Client: The target is Excisionase: MPQVKIKEIIYTPTGGTEEPTGGDYEHLMQRWQGLTLPTAKQFVKEMRENAEFEQYVFNPTHKLMFVDYEGFRKFWKWKQLNRYRAKKISLAEIESDKALAKRLGF

The starting minibinder is: HHPSPAEARRRRRRRQRQRLRFLRSKMRQLRAMLARAEPGSDDAQEIEEAIAAALAEIGRVARLPQ

Predicted structure:
């Protein structure tokens, strides 16, 4: 997969309510400019298949899928961090090292 | 480098709380969607199934040992 430059956009909710914790594919594409539907679907599929990231997905029916935005953000960074590594660094390893986690944006 | 047992426990508790907050938020959203859906429609049925699934998952997650 070619490297994708994806820019996260955080919208201030109208009416000053707390930002939702997650959303569907359309919400993902609105939140991350440049994210295509095929890419979003592939990422969510990979999250469901990864023991460290499956907790961030709720896909109760064929048509209804929701993903935790923080989980999706972490998955995307984790995936890019490990793209060219022979030995992958797990999310648990990253989060156990506060300095590393902060430096890498986790 | 490995987290201490206490640190690992705190991380698991944080993840559990985050998961429950997310699921409860989606359940509220699904209930709002159901209120707008045509009663008896296929969409309403699917939303009802999703709400039931959310309740089951909340129960499962809340019972996980940490």
């Amino acid at each position: 997969m070619p490297q994708v430059k994806i820019k996260e956009i955080i919208y201030t909710p109208t009416g000053g309510t707390e930002e939702p914790t997650g959303g569907d594919y359309e919400h993902l594409m609105q939140r991350w400019q440049g994210l295509t539907l095929p890419t979003a679907k592939q990422f969510v599929k990979e999250m469901r298949e990864n023991a460290e990231f499956e907790q961030y997905v709720f896909n109760p029916t064929h048509k209804l899928m929701f993903v935790d935005y923080e989980g999706f953000r972490k998955f995307w960074k984790w995936k890019q961090l490990n793209r060219y590594r022979a030995k992958k660094i797990s999310l648990a390893e990253i989060e156990s090292d506060k300095a590393l986690a902060k430096r890498l944006g986790f | 480098h490995h987290p201490s047992p206490a640190e690992a426990r705190r991380r698991r508790r944080r993840r559990q709380r985050q998961r429950l907050r997310f699921l409860r938020s989606k359940m509220r959203q699904l209930r709002a969607m159901l209120a707008r859906a045509e009663p008896g429609s296929d969409d309403a049925q699917e939303i009802e199934e999703a709400i039931a699934a959310a309740l089951a998952e909340i129960g499962r997650v809340a019972r996980l040992p940490q």

Consultant: Every structure and binding outcome here comes from prediction, not measurement.

Client: What happens with R19D and A54Y in the binder?

Consultant: R19 lies against target Q55 and hydrogen-bonds to the backbone of Q55 and V57, while A54 touches target F58. The pair is predicted to weaken binding greatly, leaving no reliable pose. Aspartate cannot donate those hydrogen bonds, and tyrosine may crowd F58, so either could be responsible.

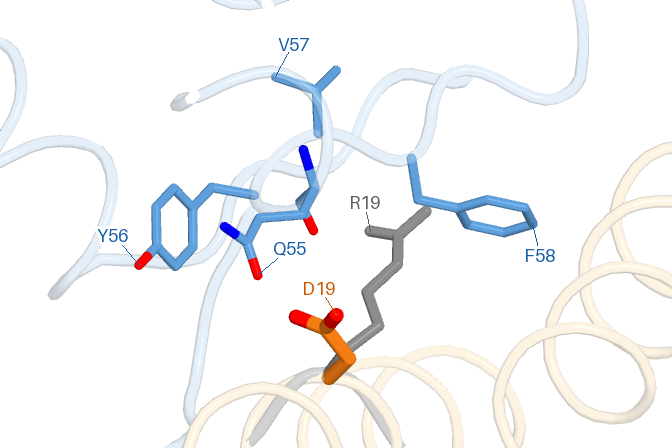
R19D overlaid on the starting pose near target Q55 and V57, with the old side chain gray, the new one orange and target residues blue. Throughout, dashed lines are the polar contacts of just the one model drawn; only those that persist from model to model count as bonds in the text.

Client: And H1T with P3H?

Consultant: H1 hydrogen-bonds to the backbone of target S96, which P3 also touches. Predicted binding is essentially unchanged. T1 makes no lasting contact and H3 still meets S96, suggesting that the hydrogen bond is dispensable. The starting design remains the parent, the best so far.

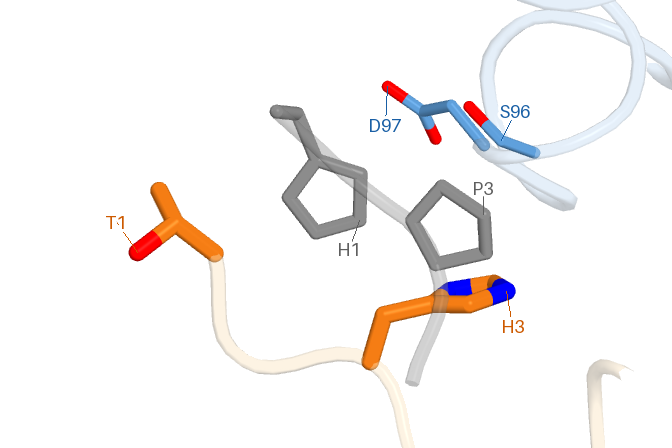
H1T and P3H beside target S96 and D97.

Client: What does E7I do?

Consultant: E7, in the first helix, has no consistent target contact. The mutation is predicted to destabilize the complex. I7 has no partner either, so the contacts don't explain the loss.

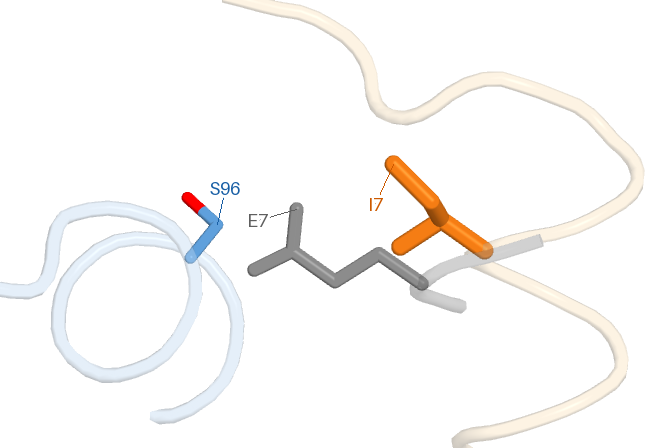
E7I shown with target S96.

Client: How about E7Y with E46W?

Consultant: E7 has no partner, but E46, in the second helix, hydrogen-bonds to target T61 and the K63 backbone, and rests against both residues and L64. This design is predicted to destabilize the complex severely, and its placement is uncertain. Tryptophan probably fits that loop poorly, though position 7 may contribute.

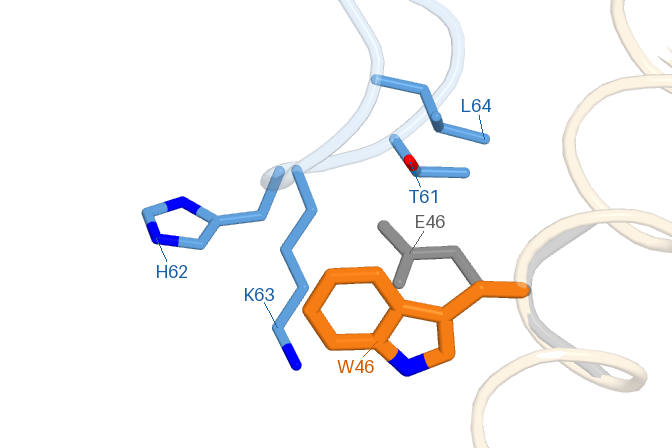
E46W overlaid on the parent's pose beside target T61, K63 and L64.

Client: What about R19M and A54V?

Consultant: The parent's R19 bonds to the backbone of target Q55 and V57, and A54 meets target F58. These mutations are predicted to weaken binding sharply. No dependable pose emerges. Methionine, like aspartate, lacks arginine's hydrogen-bond donors, but both designs also enlarge residue 54, so the cause stays open.

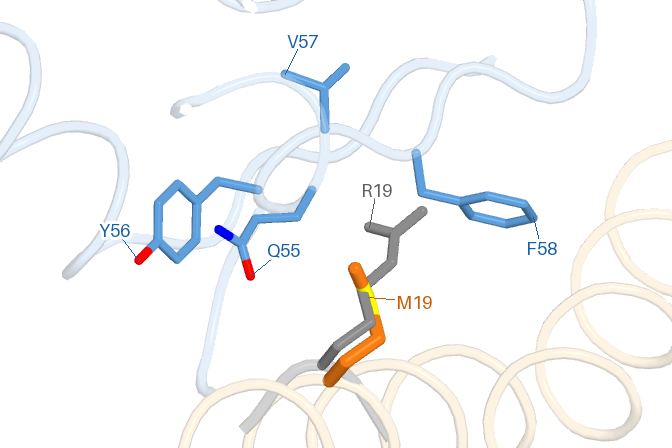
R19M overlaid on the parent's pose near target Q55 and V57.

Client: And H1A with Q29Y?

Consultant: H1 bonds to the backbone of target S96, and Q29 grazes target H27 and F66. The pair is predicted to destabilize the complex greatly. Y29 rests on F66 and hydrogen-bonds to the backbone of target M65, but the binder shifts. Despite other new contacts, its R19 loses the bond to target V57 and its packing against Q55, and its F22 leaves target F58. Those losses may outweigh the gains.

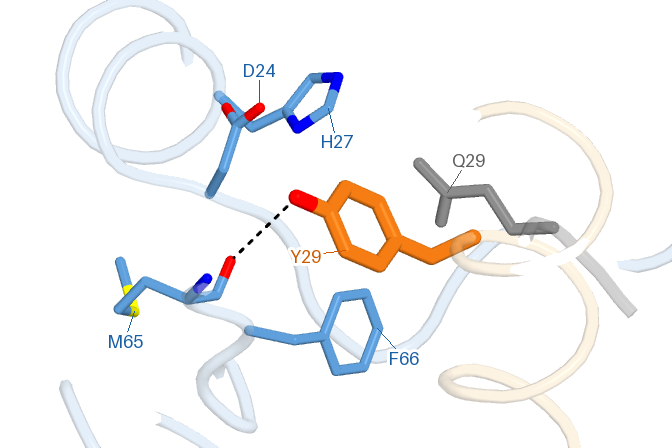
Q29Y among target H27, M65 and F66.

Client: How do R21N and E46W fare?

Consultant: R21 leans on target T21, and E46 holds the target loop at T61, K63 and L64. Together they are predicted to weaken binding drastically, with no trustworthy pose. E46W is common to two poor designs, which makes it suspect, but neither isolates it.

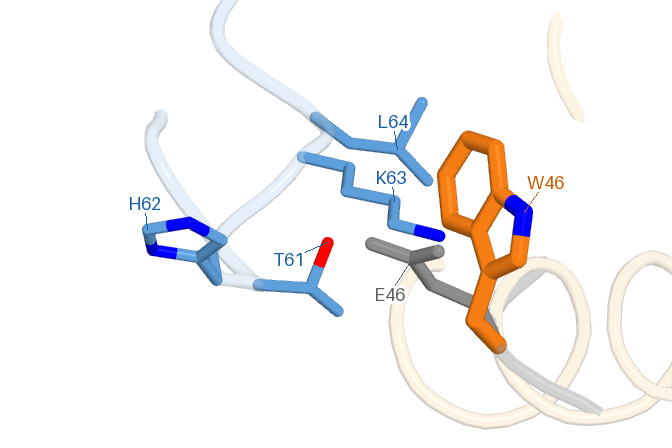
E46W superimposed on the parent's pose at target T61 through L64.

Client: What does R11M do?

Consultant: R11 touches target S96. The mutation is predicted to strengthen binding, and this design becomes the parent. M11 lies against both E95 and S96 on a target helix, where a flexible nonpolar side chain probably settles more closely than arginine.

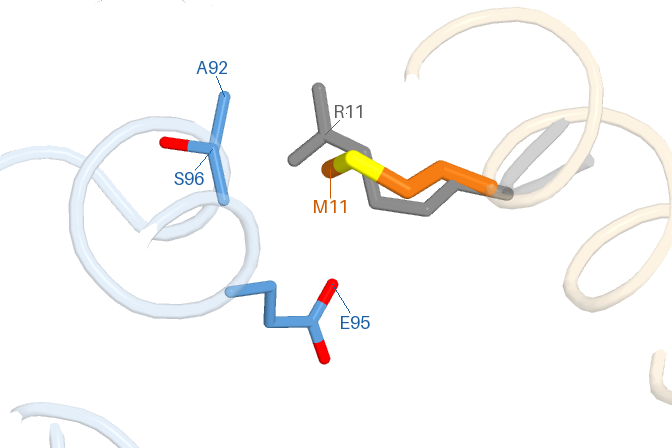
R11M beside target A92, E95 and S96.

Client: And A53R?

Consultant: A53 sits against target F58. Predicted stability stays about level, so the parent is retained. R53 instead touches target P60 and hydrogen-bonds to its backbone, apparently an even trade.

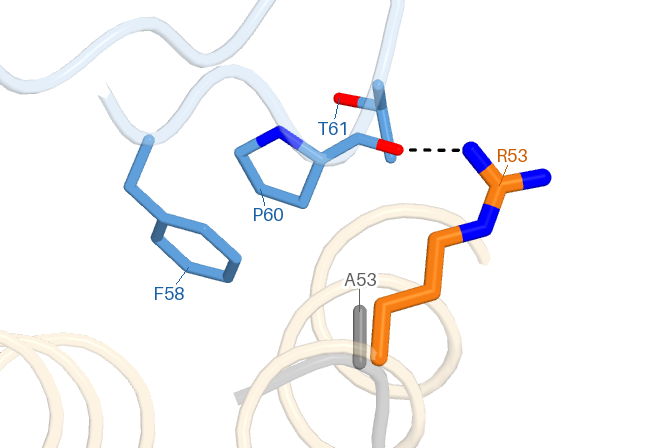
A53R near target F58 and P60.

Client: What about R14E with F22Y?

Consultant: R14 has no regular partner, while F22 nestles among target G22, F58, F66, V67 and D68. The design is predicted to destabilize the complex severely and cannot be placed reliably. Burying tyrosine's hydroxyl in that largely nonpolar site may be costly, though the charge reversal at 14 could also matter.

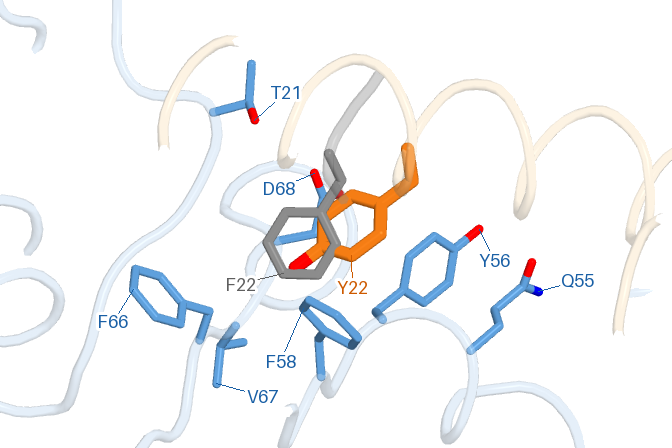
F22Y among target F58, F66, V67 and D68.

Client: And R14Y alone?

Consultant: R14 makes no persistent contact, yet this mutation is predicted to weaken binding. Y14 only brushes target K74, and binder Q18 loses its hydrogen bond to target D68. The ring may disturb that neighbouring interaction while offering little in return.

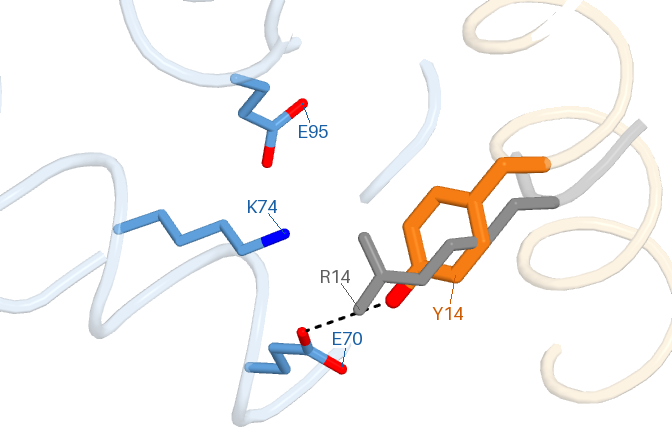
R14Y near target E70, K74 and E95.

Client: How about R21E with E46H?

Consultant: R21 contacts target T21, and E46 bonds to target T61 and the K63 backbone. The pair is predicted to weaken binding greatly, leaving the pose unresolved. Histidine, like tryptophan, may be a poor substitute for a carboxylate here, but R21E could share the blame.

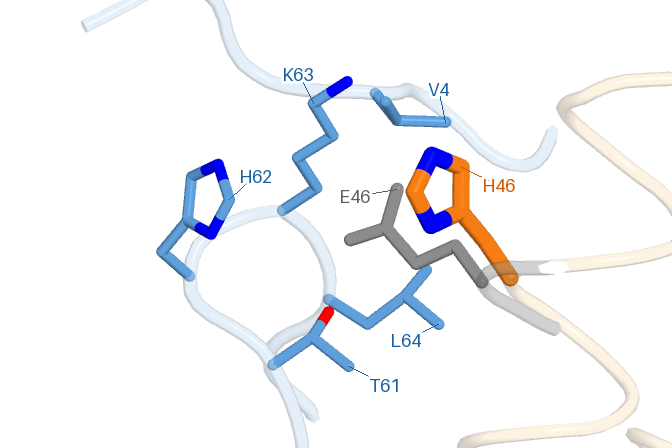
E46H beside target T61, K63 and L64.

Client: What happens with M27L and A50G?

Consultant: M27 has no stable target contact, and A50 touches target P60. This design is predicted to stabilize the complex and becomes the parent. G50 just skims target F58, P60, T61 and L64, L27 remains without a partner, and binder L30 gains contact with L64. Removing a methyl group may let the helix approach the loop, or leucine may adjust the binder's own packing.

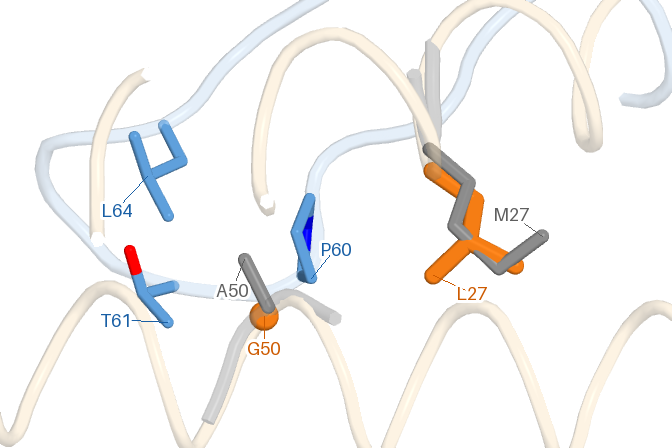
A50G and M27L with target P60, T61 and L64.

Client: And Q18R with A53T?

Consultant: Q18 touches target Y56 and hydrogen-bonds to target D68, while A53 meets target F58. Predicted binding hardly moves, and the parent stays. R18 forms salt bridges with target D68 and E70 but leaves Y56, T53 adds target P60, and binder E49 reaches target T61. The cost of stripping water from the charges may cancel these gains.

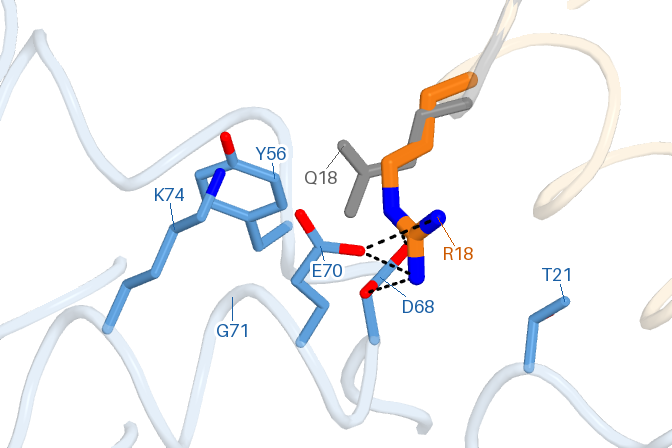
Q18R near target Y56, D68 and E70.

Client: What does M11R do in this parent?

Consultant: M11 rests on target E95 and S96. Restoring arginine is predicted to destabilize the complex, so methionine stays. R11 makes only glancing contact with target A92, E95 and S96, supporting the idea that close packing matters more here than positive charge.

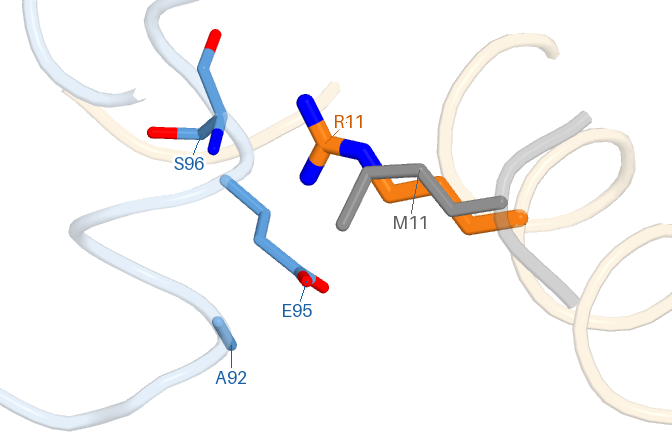
M11R beside target A92, E95 and S96.

Client: How about R28K?

Consultant: R28 forms a salt bridge with target E18. The complex is predicted to be about as stable as before, and the parent is kept. K28 loses the bridge, binder S25 gains a hydrogen bond to target T21, and binder H1 trades its bond to target S96 for contact with D97. The bridge seems either minor or compensated.

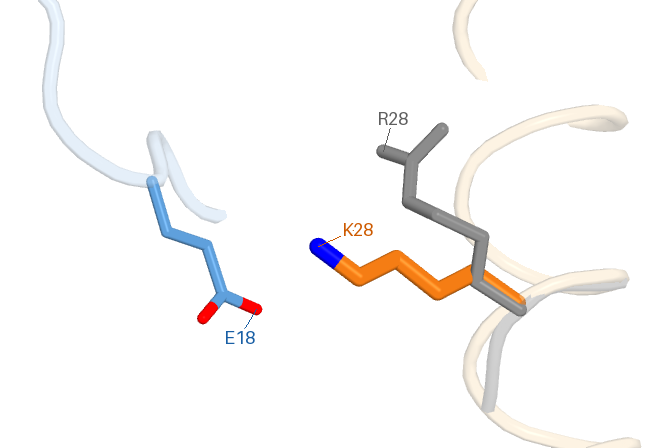
R28K shown with target E18.

Client: What about K26V and Q29S?

Consultant: K26 hydrogen-bonds to the backbone of target G22 and lies on target F66, while Q29 grazes target H27 and F66. The pair is predicted to strengthen binding, giving a new parent. V26 contacts both target F58 and F66, and S29 lightly touches target P20 and F66. Binder S25 gains a hydrogen bond to the backbone of target T21, though some contacts lapse, including binder L30 with target L64. Valine plausibly suits the aromatic patch, but serine's share cannot be separated.

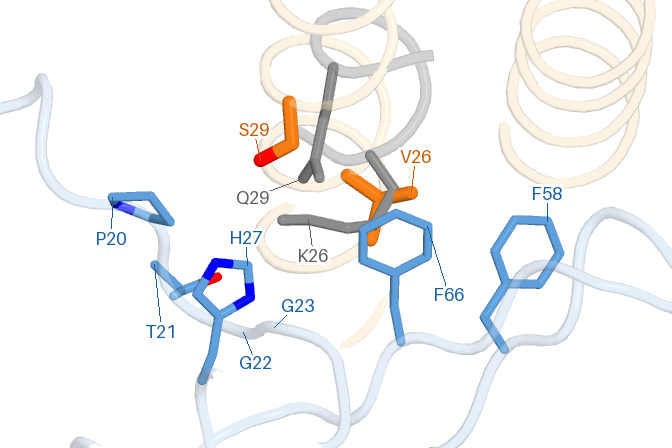
K26V and Q29S near target P20, G22, F58 and F66.

Client: And E46D?

Consultant: E46 hydrogen-bonds to target T61 and touches K63 and L64 in the same loop. Predicted binding is much the same, so the parent stands. D46 loses L64 but keeps K63 and the T61 bond, suggesting that the carboxylate matters more than its reach.

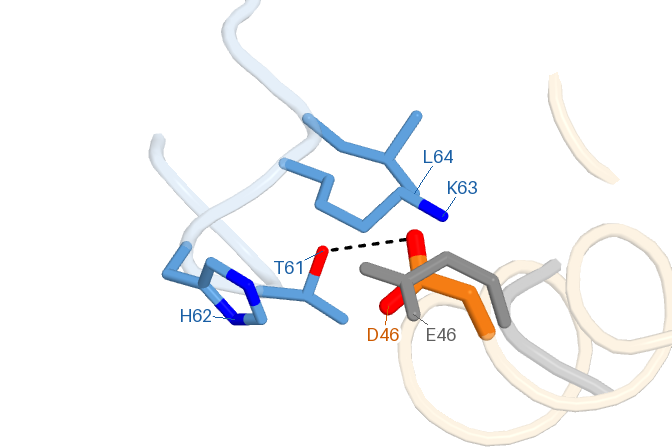
E46D beside target T61, K63 and L64.

Client: Which design ranks highest overall?

Consultant: The one carrying R11M, K26V, M27L, Q29S and A50G, which together are predicted to strengthen binding greatly over the start: HHPSPAEARRMRRRRQRQRLRFLRSVLRSLRAMLARAEPGSDDAQEIEEGIAAALAEIGRVARLPQ

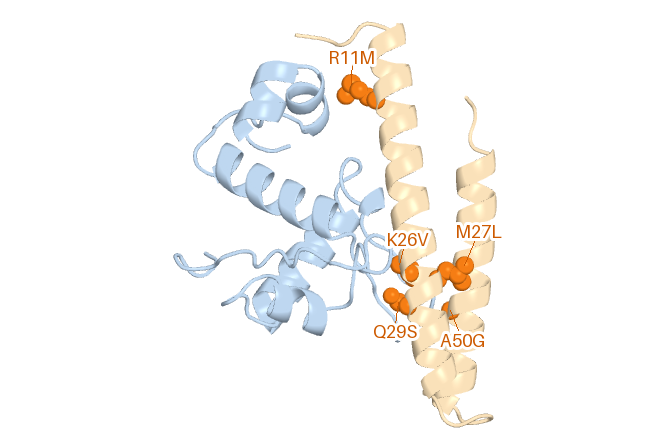
The final complex, with the target pale blue, the binder pale orange and side chains that differ from the start as orange spheres.

Client: What does this target want from a binder?

Consultant: The predictions favor nonpolar cover for target F58 and F66, supplied by binder F22, L23, V26, L30 and A54. Around that patch, they favor arginine at binder position 19 to bond with the backbone of target Q55 and V57, and glutamate or aspartate at 46 for target T61. Methionine is preferred over arginine at 11, against target E95 and S96. Position 18 appears to accept glutamine or arginine facing target D68. Glycine at 50 with leucine at 27, and valine at 26 with serine at 29, are supported only as pairs.

The predictions argue against isoleucine at 7 and tyrosine at 14. They also disfavor designs that replace binder R19, R21 or F22, enlarge A54, or put a ring at 29 or 46, although that evidence comes entirely from double mutations. Extra hydrogen bonds and salt bridges do not by themselves improve predicted binding, so the favored course is to refine the packing while preserving the central contacts.